# A minibinder against a Halomonas phage tail protein

A tyrosine in a loop near the C-terminus is the landmark of this site on a Halomonas phage tail protein. Beside it lies a short helical stretch rich in serine and alanine. All structures and changes in binding described here come from computation, not experiment.

Target sequence: MKTSSLRYMLLGGPLMSVALLAVPYAQASCSPDSYLGSVCSTAAPYCPVDTMEAAGQQLAISEYSALYSLLGTQYGGNGTTVFSLPDMRGRSPVGAGQGPGLTNVPRGSKRGSESVTLTTPQLPSHSHALRAVDGDGSIKARSGALLANPIGELRGQEIKATGYVPGSSSSSRVTLSIESVGETGNHQPVSTLPPQTSLRYCITVNGVYPPKP

Starting binder, 75 residues: SNMNKALNFLAYLIILLGDKLGLEKGYEYTFEEFYKKLMKVAPEKYKDKVRKIYEKFKDDPKFNEQLKAIIHHFQ

Backbone model:
């Protein structure tokens, strides 16, 4: 068989393949054929028909009883006339339950914060060195002065003194006033937000009732 | 769709009636069996709507499959 005849025969498959591939296309996220209670995301400015934005809104149980049977009041509501959808605005989803070595996350719980104000026990152990100059003092205490070797004067004569002991001394230690070392920091909150891009979350409120295993 | 609205209404009646409906655990109800149970205890104001739903959907295989899943959830 020559290559020209083979080309005609090989193309027969493409025509049949094209016809068979006239079947369905990738479906958009947030499809109306999804299970009730399915959550999806979209970059579009609205949720499609049969879905609603997952924005914590209350729904009448009488109007959405099938969805209510799945959600209950885990996301809010009184359980008699109304129930609530999840509120995904400003939240990341997290798997419910307890993974090994992790905290349990009950379904419908809200947790985390956009910022934290650190407390003293949350700082790493640290210290600040107190430094002095090995030289004779010449001024009274003032802003920006350094500790130095103590010097006195008596009748025009300089009197040198020793105001230190070796670090190996066995003498008792006392703590000076807390005012001796100034504070820094002012309890500014620290953001806990990562870099993020917002999408709209939609929940299927009319759709296929998911079969229970 | 009209099917989803009908399924939602039947789910509402299951919730409303609760133990009065008496769904047996582990029993797979047909739509006809469920319909008969429902008509015995449903409020009179809903019976015409239930009858219309039954007549419209009793032979719809998609409706019957989804109703079975709903009933199973409440068992």
């Amino acid at each position: 068989m020559k290559t020209s005849s083979l080309r005609y025969m090989l193309l027969g498959g493409p025509l049949m393949s094209v016809a068979l591939l006239a079947v369905p296309y990738a479906q958009a996220s947030c499809s109306p054929d999804s299970y009730l209670g399915s959550v999806c995301s979209t970059a579009a400015p609205y949720c499609p028909v049969d879905t609603m934005e997952a924005a914590g809104q209350q729904l009448a149980i009488s109007e959405y009883s099938a969805l209510y049977s799945l959600l209950g009041t885990q996301y809010g509501g009184n359980g008699t006339t109304v129930f609530s959808l999840p509120d995904m605005r400003g939240r990341s989803p997290v798997g419910a339950g307890q993974g090994p070595g992790l905290t349990n996350v009950p379904r419908g719980s809200k947790r985390g914060s956009e910022s934290v104000t650190l407390t003293t026990p949350q700082l790493p152990s640290h210290s600040h060195a107190l430094r002095a100059v090995d030289g004779d003092g010449s001024i009274k205490a003032r802003s920006g002065a350094l500790l130095a070797n103590p010097i006195g004067e008596l009748r025009g004569q300089e009197i040198k003194a020793t105001g230190y002991v070796p670090g190996s001394s066995s003498s008792s230690r006392v703590t000076l006033s807390i005012e001796s070392v100034g504070e820094t920091g002012n309890h500014q909150p620290v953001s806990t937000l990562p870099p993020q891009t917002s999408l709209r979350y939609c929940i299927t409120v009319n759709g296929v009732y998911p079969p229970k295993p | 769709s009209n099917m989803n609205k009908a399924l939602n209404f039947l789910a509402y009646l299951i919730i409303l009636l609760g133990d009065k409906l008496g769904l047996e655990k582990g029993y797979e109800y047909t739509f006809e069996e469920f319909y008969k149970k429902l008509m015995k205890v449903a409020p009179e104001k809903y019976k015409d709507k239930v009858r219309k739903i039954y007549e419209k959907f009793k032979d719809d295989p998609k409706f019957n499959e989804q109703l079975k899943a709903i009933i199973h959830h409440f068992q």

The binder's helix 1 lies along target residues Ser62 to Tyr68, while its helix 4 meets Ser69 and the loop carrying that tyrosine, Tyr209. Each round tests a substitution against the incumbent, the best design so far.

## Around the target's Tyr209 and Ser62

Here's what Ile70Phe does to this binder: it lowers predicted affinity. The binder's Ile70 packs against the target's Tyr209, but the variant cannot be placed with confidence. Phenylalanine is also hydrophobic, so the difficulty may be its larger, flat shape.

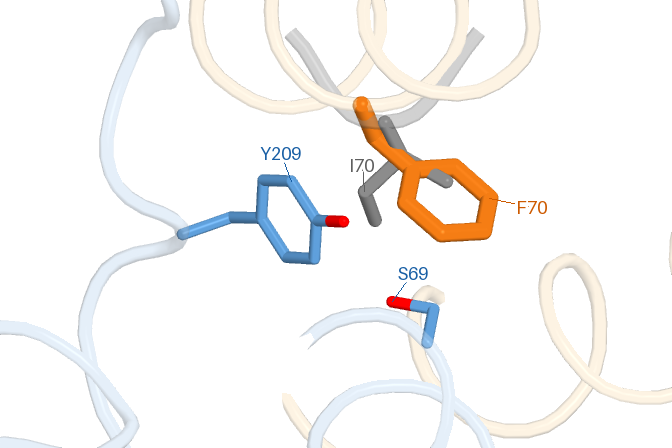
Ile70Phe near Ser69 and Tyr209, with the old side chain gray, the new one orange and target residues blue. Here and below, any dashes link polar atoms that lie close in one sampled model; some don't hold up in repeat predictions, and the text doesn't count them.

The Tyr12Asn variant is set against the incumbent, and its predicted binding is far inferior. The binder's Tyr12 rests on the target's Ser62; with asparagine, no reliable pose emerges. A short amide probably cannot cover the surface that a ring does.

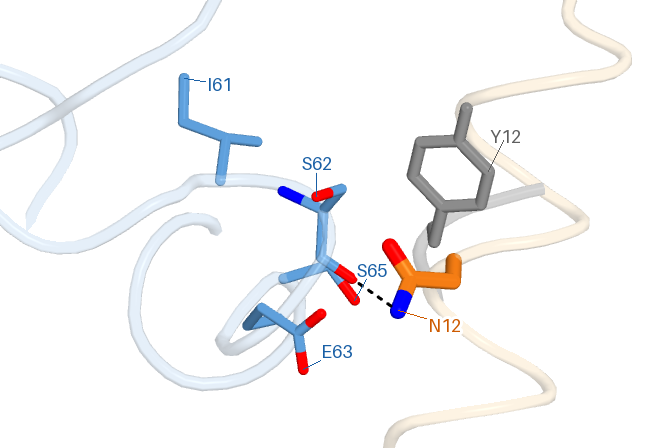
Tyr12Asn with target residues Ile61, Ser62, Glu63 and Ser65.

With Tyr12Trp introduced, modelled affinity holds about steady. Tryptophan keeps the contact with Ser62, although the binder's Asn8 loses its hydrogen bond to the target's Glu63 backbone. Position 12 seems to need a broad aromatic face more than tyrosine's hydroxyl. Tyr12 stays.

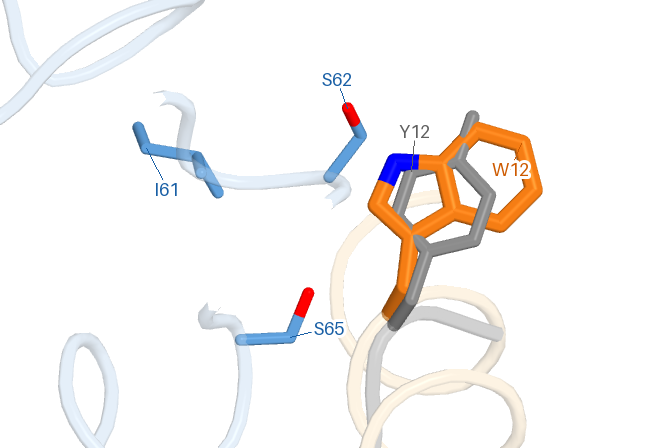
Tyr12Trp with target residues Ile61, Ser62 and Ser65.

The binder is altered by His73Leu, and its predicted grip loosens greatly. His73 hydrogen-bonds to the target's Ser69 backbone and lies against both Ser69 and Tyr209. The variant's placement is uncertain, but leucine offers neither a ring nor a side-chain hydrogen bond, and either loss could matter.

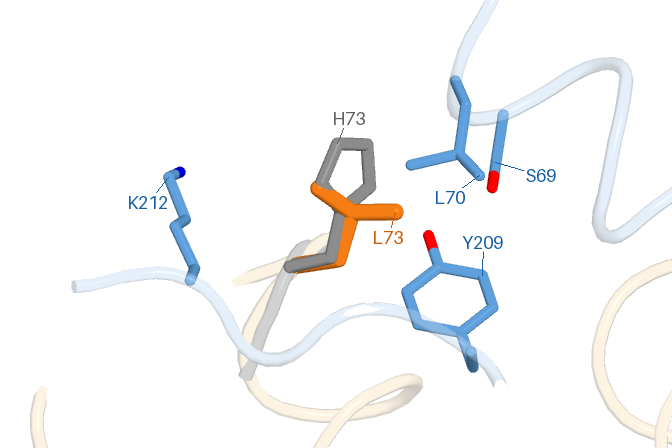
His73Leu laid onto the earlier design's pose, near target residues Ser69, Leu70, Tyr209 and Lys212.

Once Gln66Phe is introduced, the computed interaction weakens sharply. The binder's Gln66 leans on the target's Val208 and hydrogen-bonds to the Tyr209 backbone. The variant finds no convincing pose, perhaps because a rigid, nonpolar ring suits this exposed backbone less than a flexible amide does.

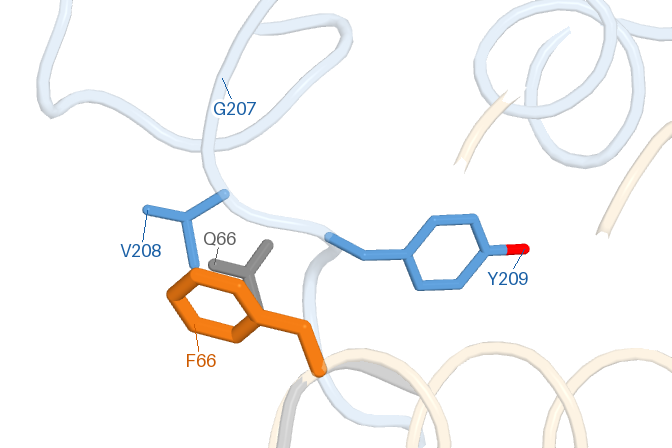
Gln66Phe laid onto the earlier design's pose, beside target residues Gly207, Val208 and Tyr209.

Here's what Ile70Lys does: it cuts predicted affinity steeply. No dependable pose remains to show what replaces the isoleucine's contact with Tyr209, though burying a charge there would probably be costly. Taken with phenylalanine, this suggests that position 70 needs to be both nonpolar and compact.

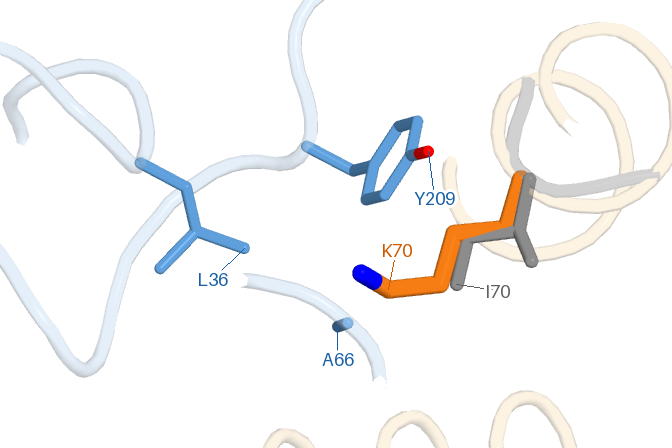
Ile70Lys laid onto the earlier design's pose, near target residues Leu36, Ala66 and Tyr209.

The Ala69His variant is compared with the incumbent, and its predicted binding is essentially indistinguishable. The binder's Ala69 touches the target's Pro211. Histidine keeps that contact and reaches Tyr209, while the binder's Asn4 settles against the target's Asn206. There appears to be room here, but little reward for filling it, and the starting design remains the incumbent.

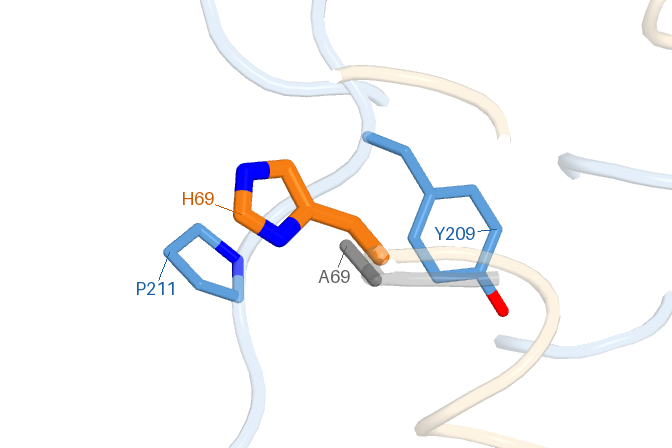
Ala69His with target residues Tyr209 and Pro211.

## Along the binder's helix 1

With Asn4Tyr introduced, predicted affinity rises substantially. The binder's Asn4 only grazes the target's Asn206 and Gly207. Tyrosine lies against both, extends to Val208 and hydrogen-bonds to the target's Asp33. The gain plausibly comes from a ring covering the loop, where glycine leaves the backbone accessible, while its hydroxyl reaches a carboxylate. This variant becomes the incumbent.

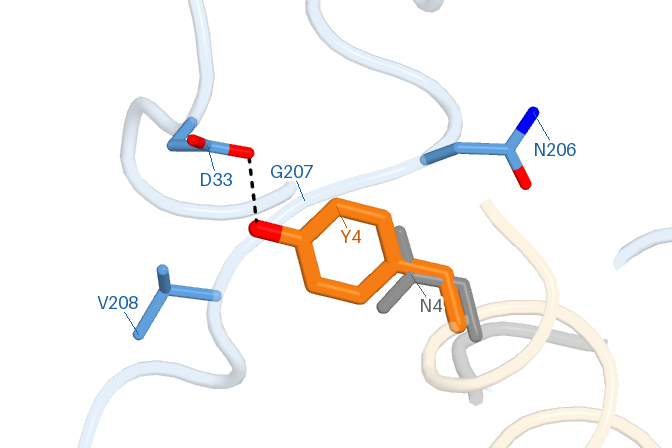
Asn4Tyr with target residues Asp33, Asn206, Gly207 and Val208.

The binder is next altered by Ala11Thr, and its modelled grip tightens. Alanine and threonine both sit against the target's Ser65 and Ala66, so the contacts alone do not explain the gain. The slightly larger side chain may fit these small residues more snugly. Thr11 is carried forward with Tyr4.

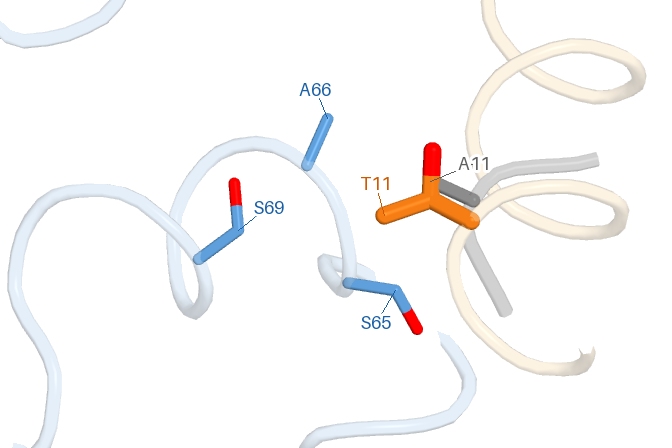
Ala11Thr with target residues Ser65, Ala66 and Ser69.

## Helix 4 and the binder's outer surface

Once Ala69Asn is introduced, the predicted interaction persists much as before. Asparagine retains alanine's contact with the target's Pro211, adds packing on Tyr209 and hydrogen-bonds to that residue's backbone. The new bond may only repay the cost of shedding water. As with histidine, extra contact brings no clear benefit, so Ala69 stays.

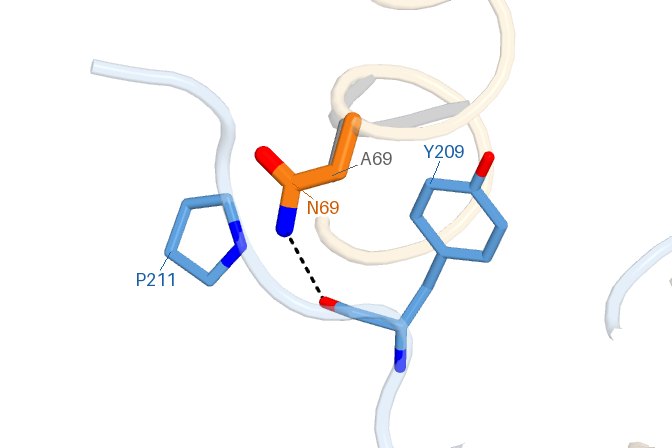
Ala69Asn with target residues Tyr209 and Pro211.

Here's what Glu32Lys does: it leaves computed affinity about the same. Neither side chain at this helix 2 position makes lasting contact with the target, which probably explains why reversing the charge matters so little. Elsewhere, the binder's His73 backbone gains a hydrogen bond to the target's Lys212. Glu32 is kept.

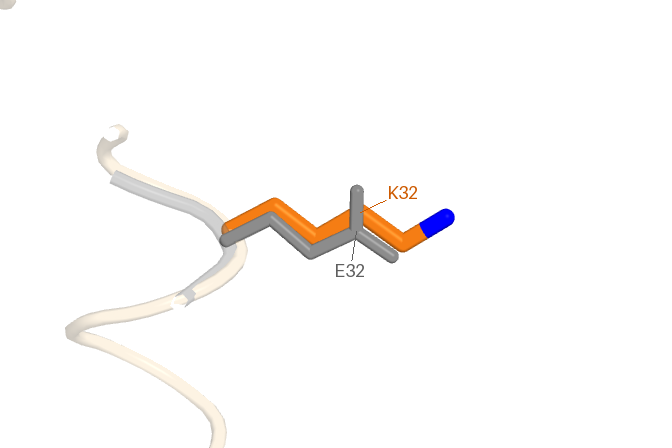
Glu32Lys, with no target residue close enough to be drawn.

The Phe74Tyr variant is set against the incumbent, and its predicted binding is inferior. Either ring packs on the target's Ser69, so the contacts offer no explanation. The added hydroxyl may be crowded or lack a partner. Phe74 stays.

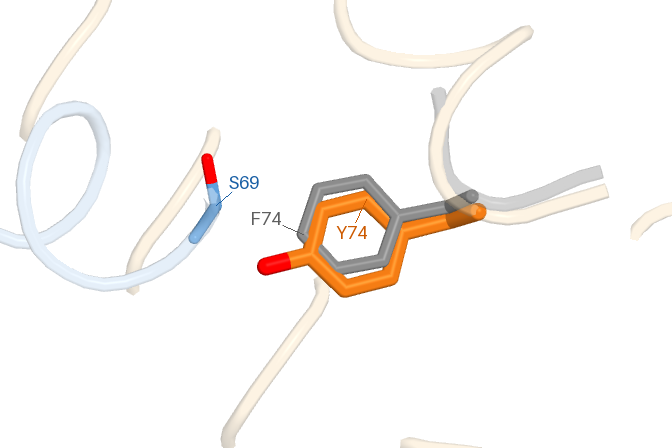
Phe74Tyr with the target's Ser69.

With Lys56Glu introduced, expected affinity scarcely moves. This helix 3 position has no steady target contact with either charge. The bond from the binder's His73 backbone to the target's Lys212 appears again, without evident benefit, and the substitution is not adopted.

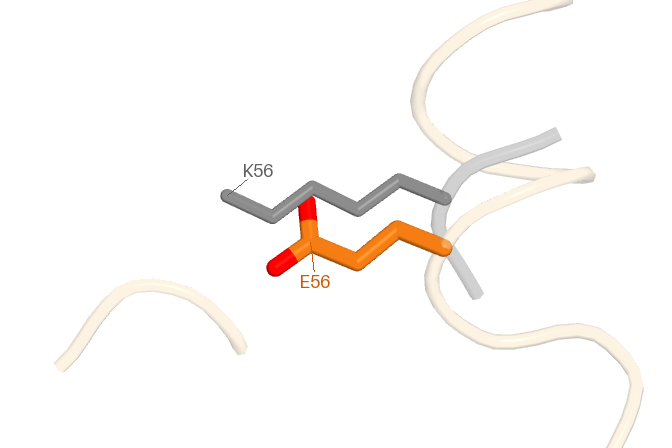
Lys56Glu, with no target residue near enough to show.

The binder is altered by Gln66Arg, and its predicted grip loosens markedly. In the incumbent, Gln66 packs on the target's Val208; arginine trades this for a salt bridge with Asp33. Its neighbours rearrange too. The binder's Ala69 shifts from Pro211 to Tyr209, and His73 loses its packing on the target's Ser69 while gaining hydrogen bonds to Tyr209 and, through its backbone, Lys212. The new polar contacts apparently cannot offset the disturbed packing. Like phenylalanine, arginine may be too large here, and Gln66 stays.

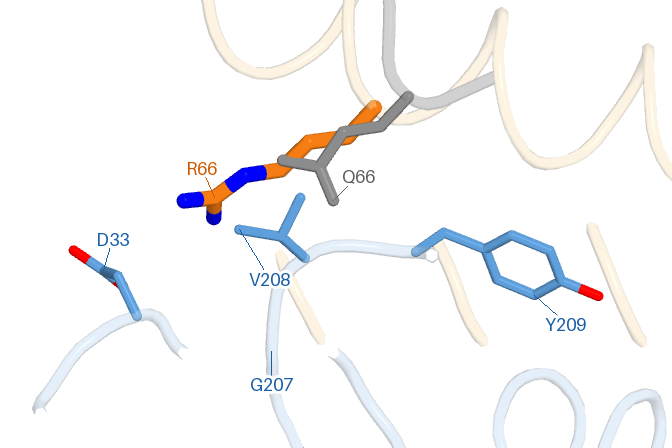
Gln66Arg with target residues Asp33, Gly207, Val208 and Tyr209.

Once Asp19Glu is introduced, the modelled interaction is essentially unaltered. Neither acid in this binder loop engages the target consistently. The His73 backbone bond to Lys212 recurs, and its appearance after unrelated substitutions suggests a small variation in pose. Asp19 is retained.

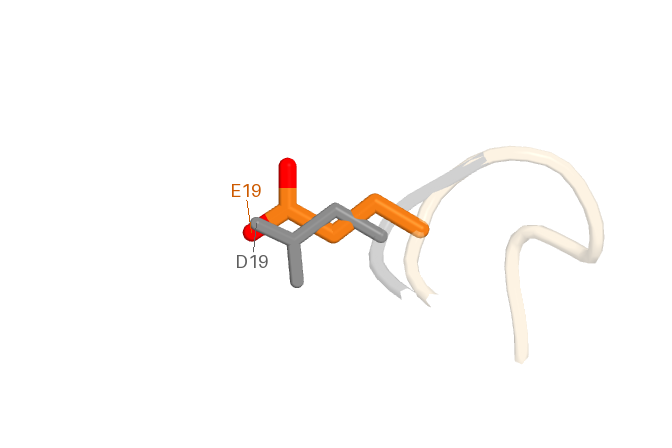
Asp19Glu, with no target residue within drawing range.

## What this target wants

The best design is Asn4Tyr/Ala11Thr, predicted to bind far better than the start and with a confidently modelled interface.

Its sequence: SNMYKALNFLTYLIILLGDKLGLEKGYEYTFEEFYKKLMKVAPEKYKDKVRKIYEKFKDDPKFNEQLKAIIHHFQ

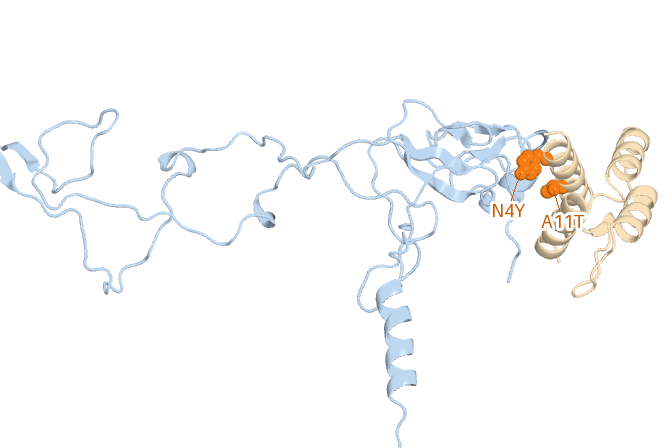
The whole final complex, with the target pale blue, the binder pale orange and the Asn4Tyr/Ala11Thr side chains as orange spheres.

On the binder's helix 1, the predictions favor tyrosine at position 4, covering the target's Asn206 and Gly207 and bonding to Asp33. They favor threonine over alanine at 11, and a large aromatic at 12 against Ser62. Asn8, which bonds to the target backbone at Ser65 and Ala66, and Ile15, against Ser65 and Tyr68, also form part of the interface but remain untested.

On helix 4, they favor glutamine at 66 beside Val208, a compact hydrophobe at 70 against Tyr209, histidine at 73 between the target's Ser69 and Tyr209, and phenylalanine at 74. The binder's His72, against Lys212, is untested. Position 69 tolerates histidine or asparagine without gain, and the substitutions away from the interface change little.

The predictions argue against a small polar residue at 12, bulkier side chains at 66, a ring or charge at 70, leucine at 73 and an added hydroxyl at 74. They favor extending contact where the binder only grazes the target loop, while preserving the fit around Tyr209.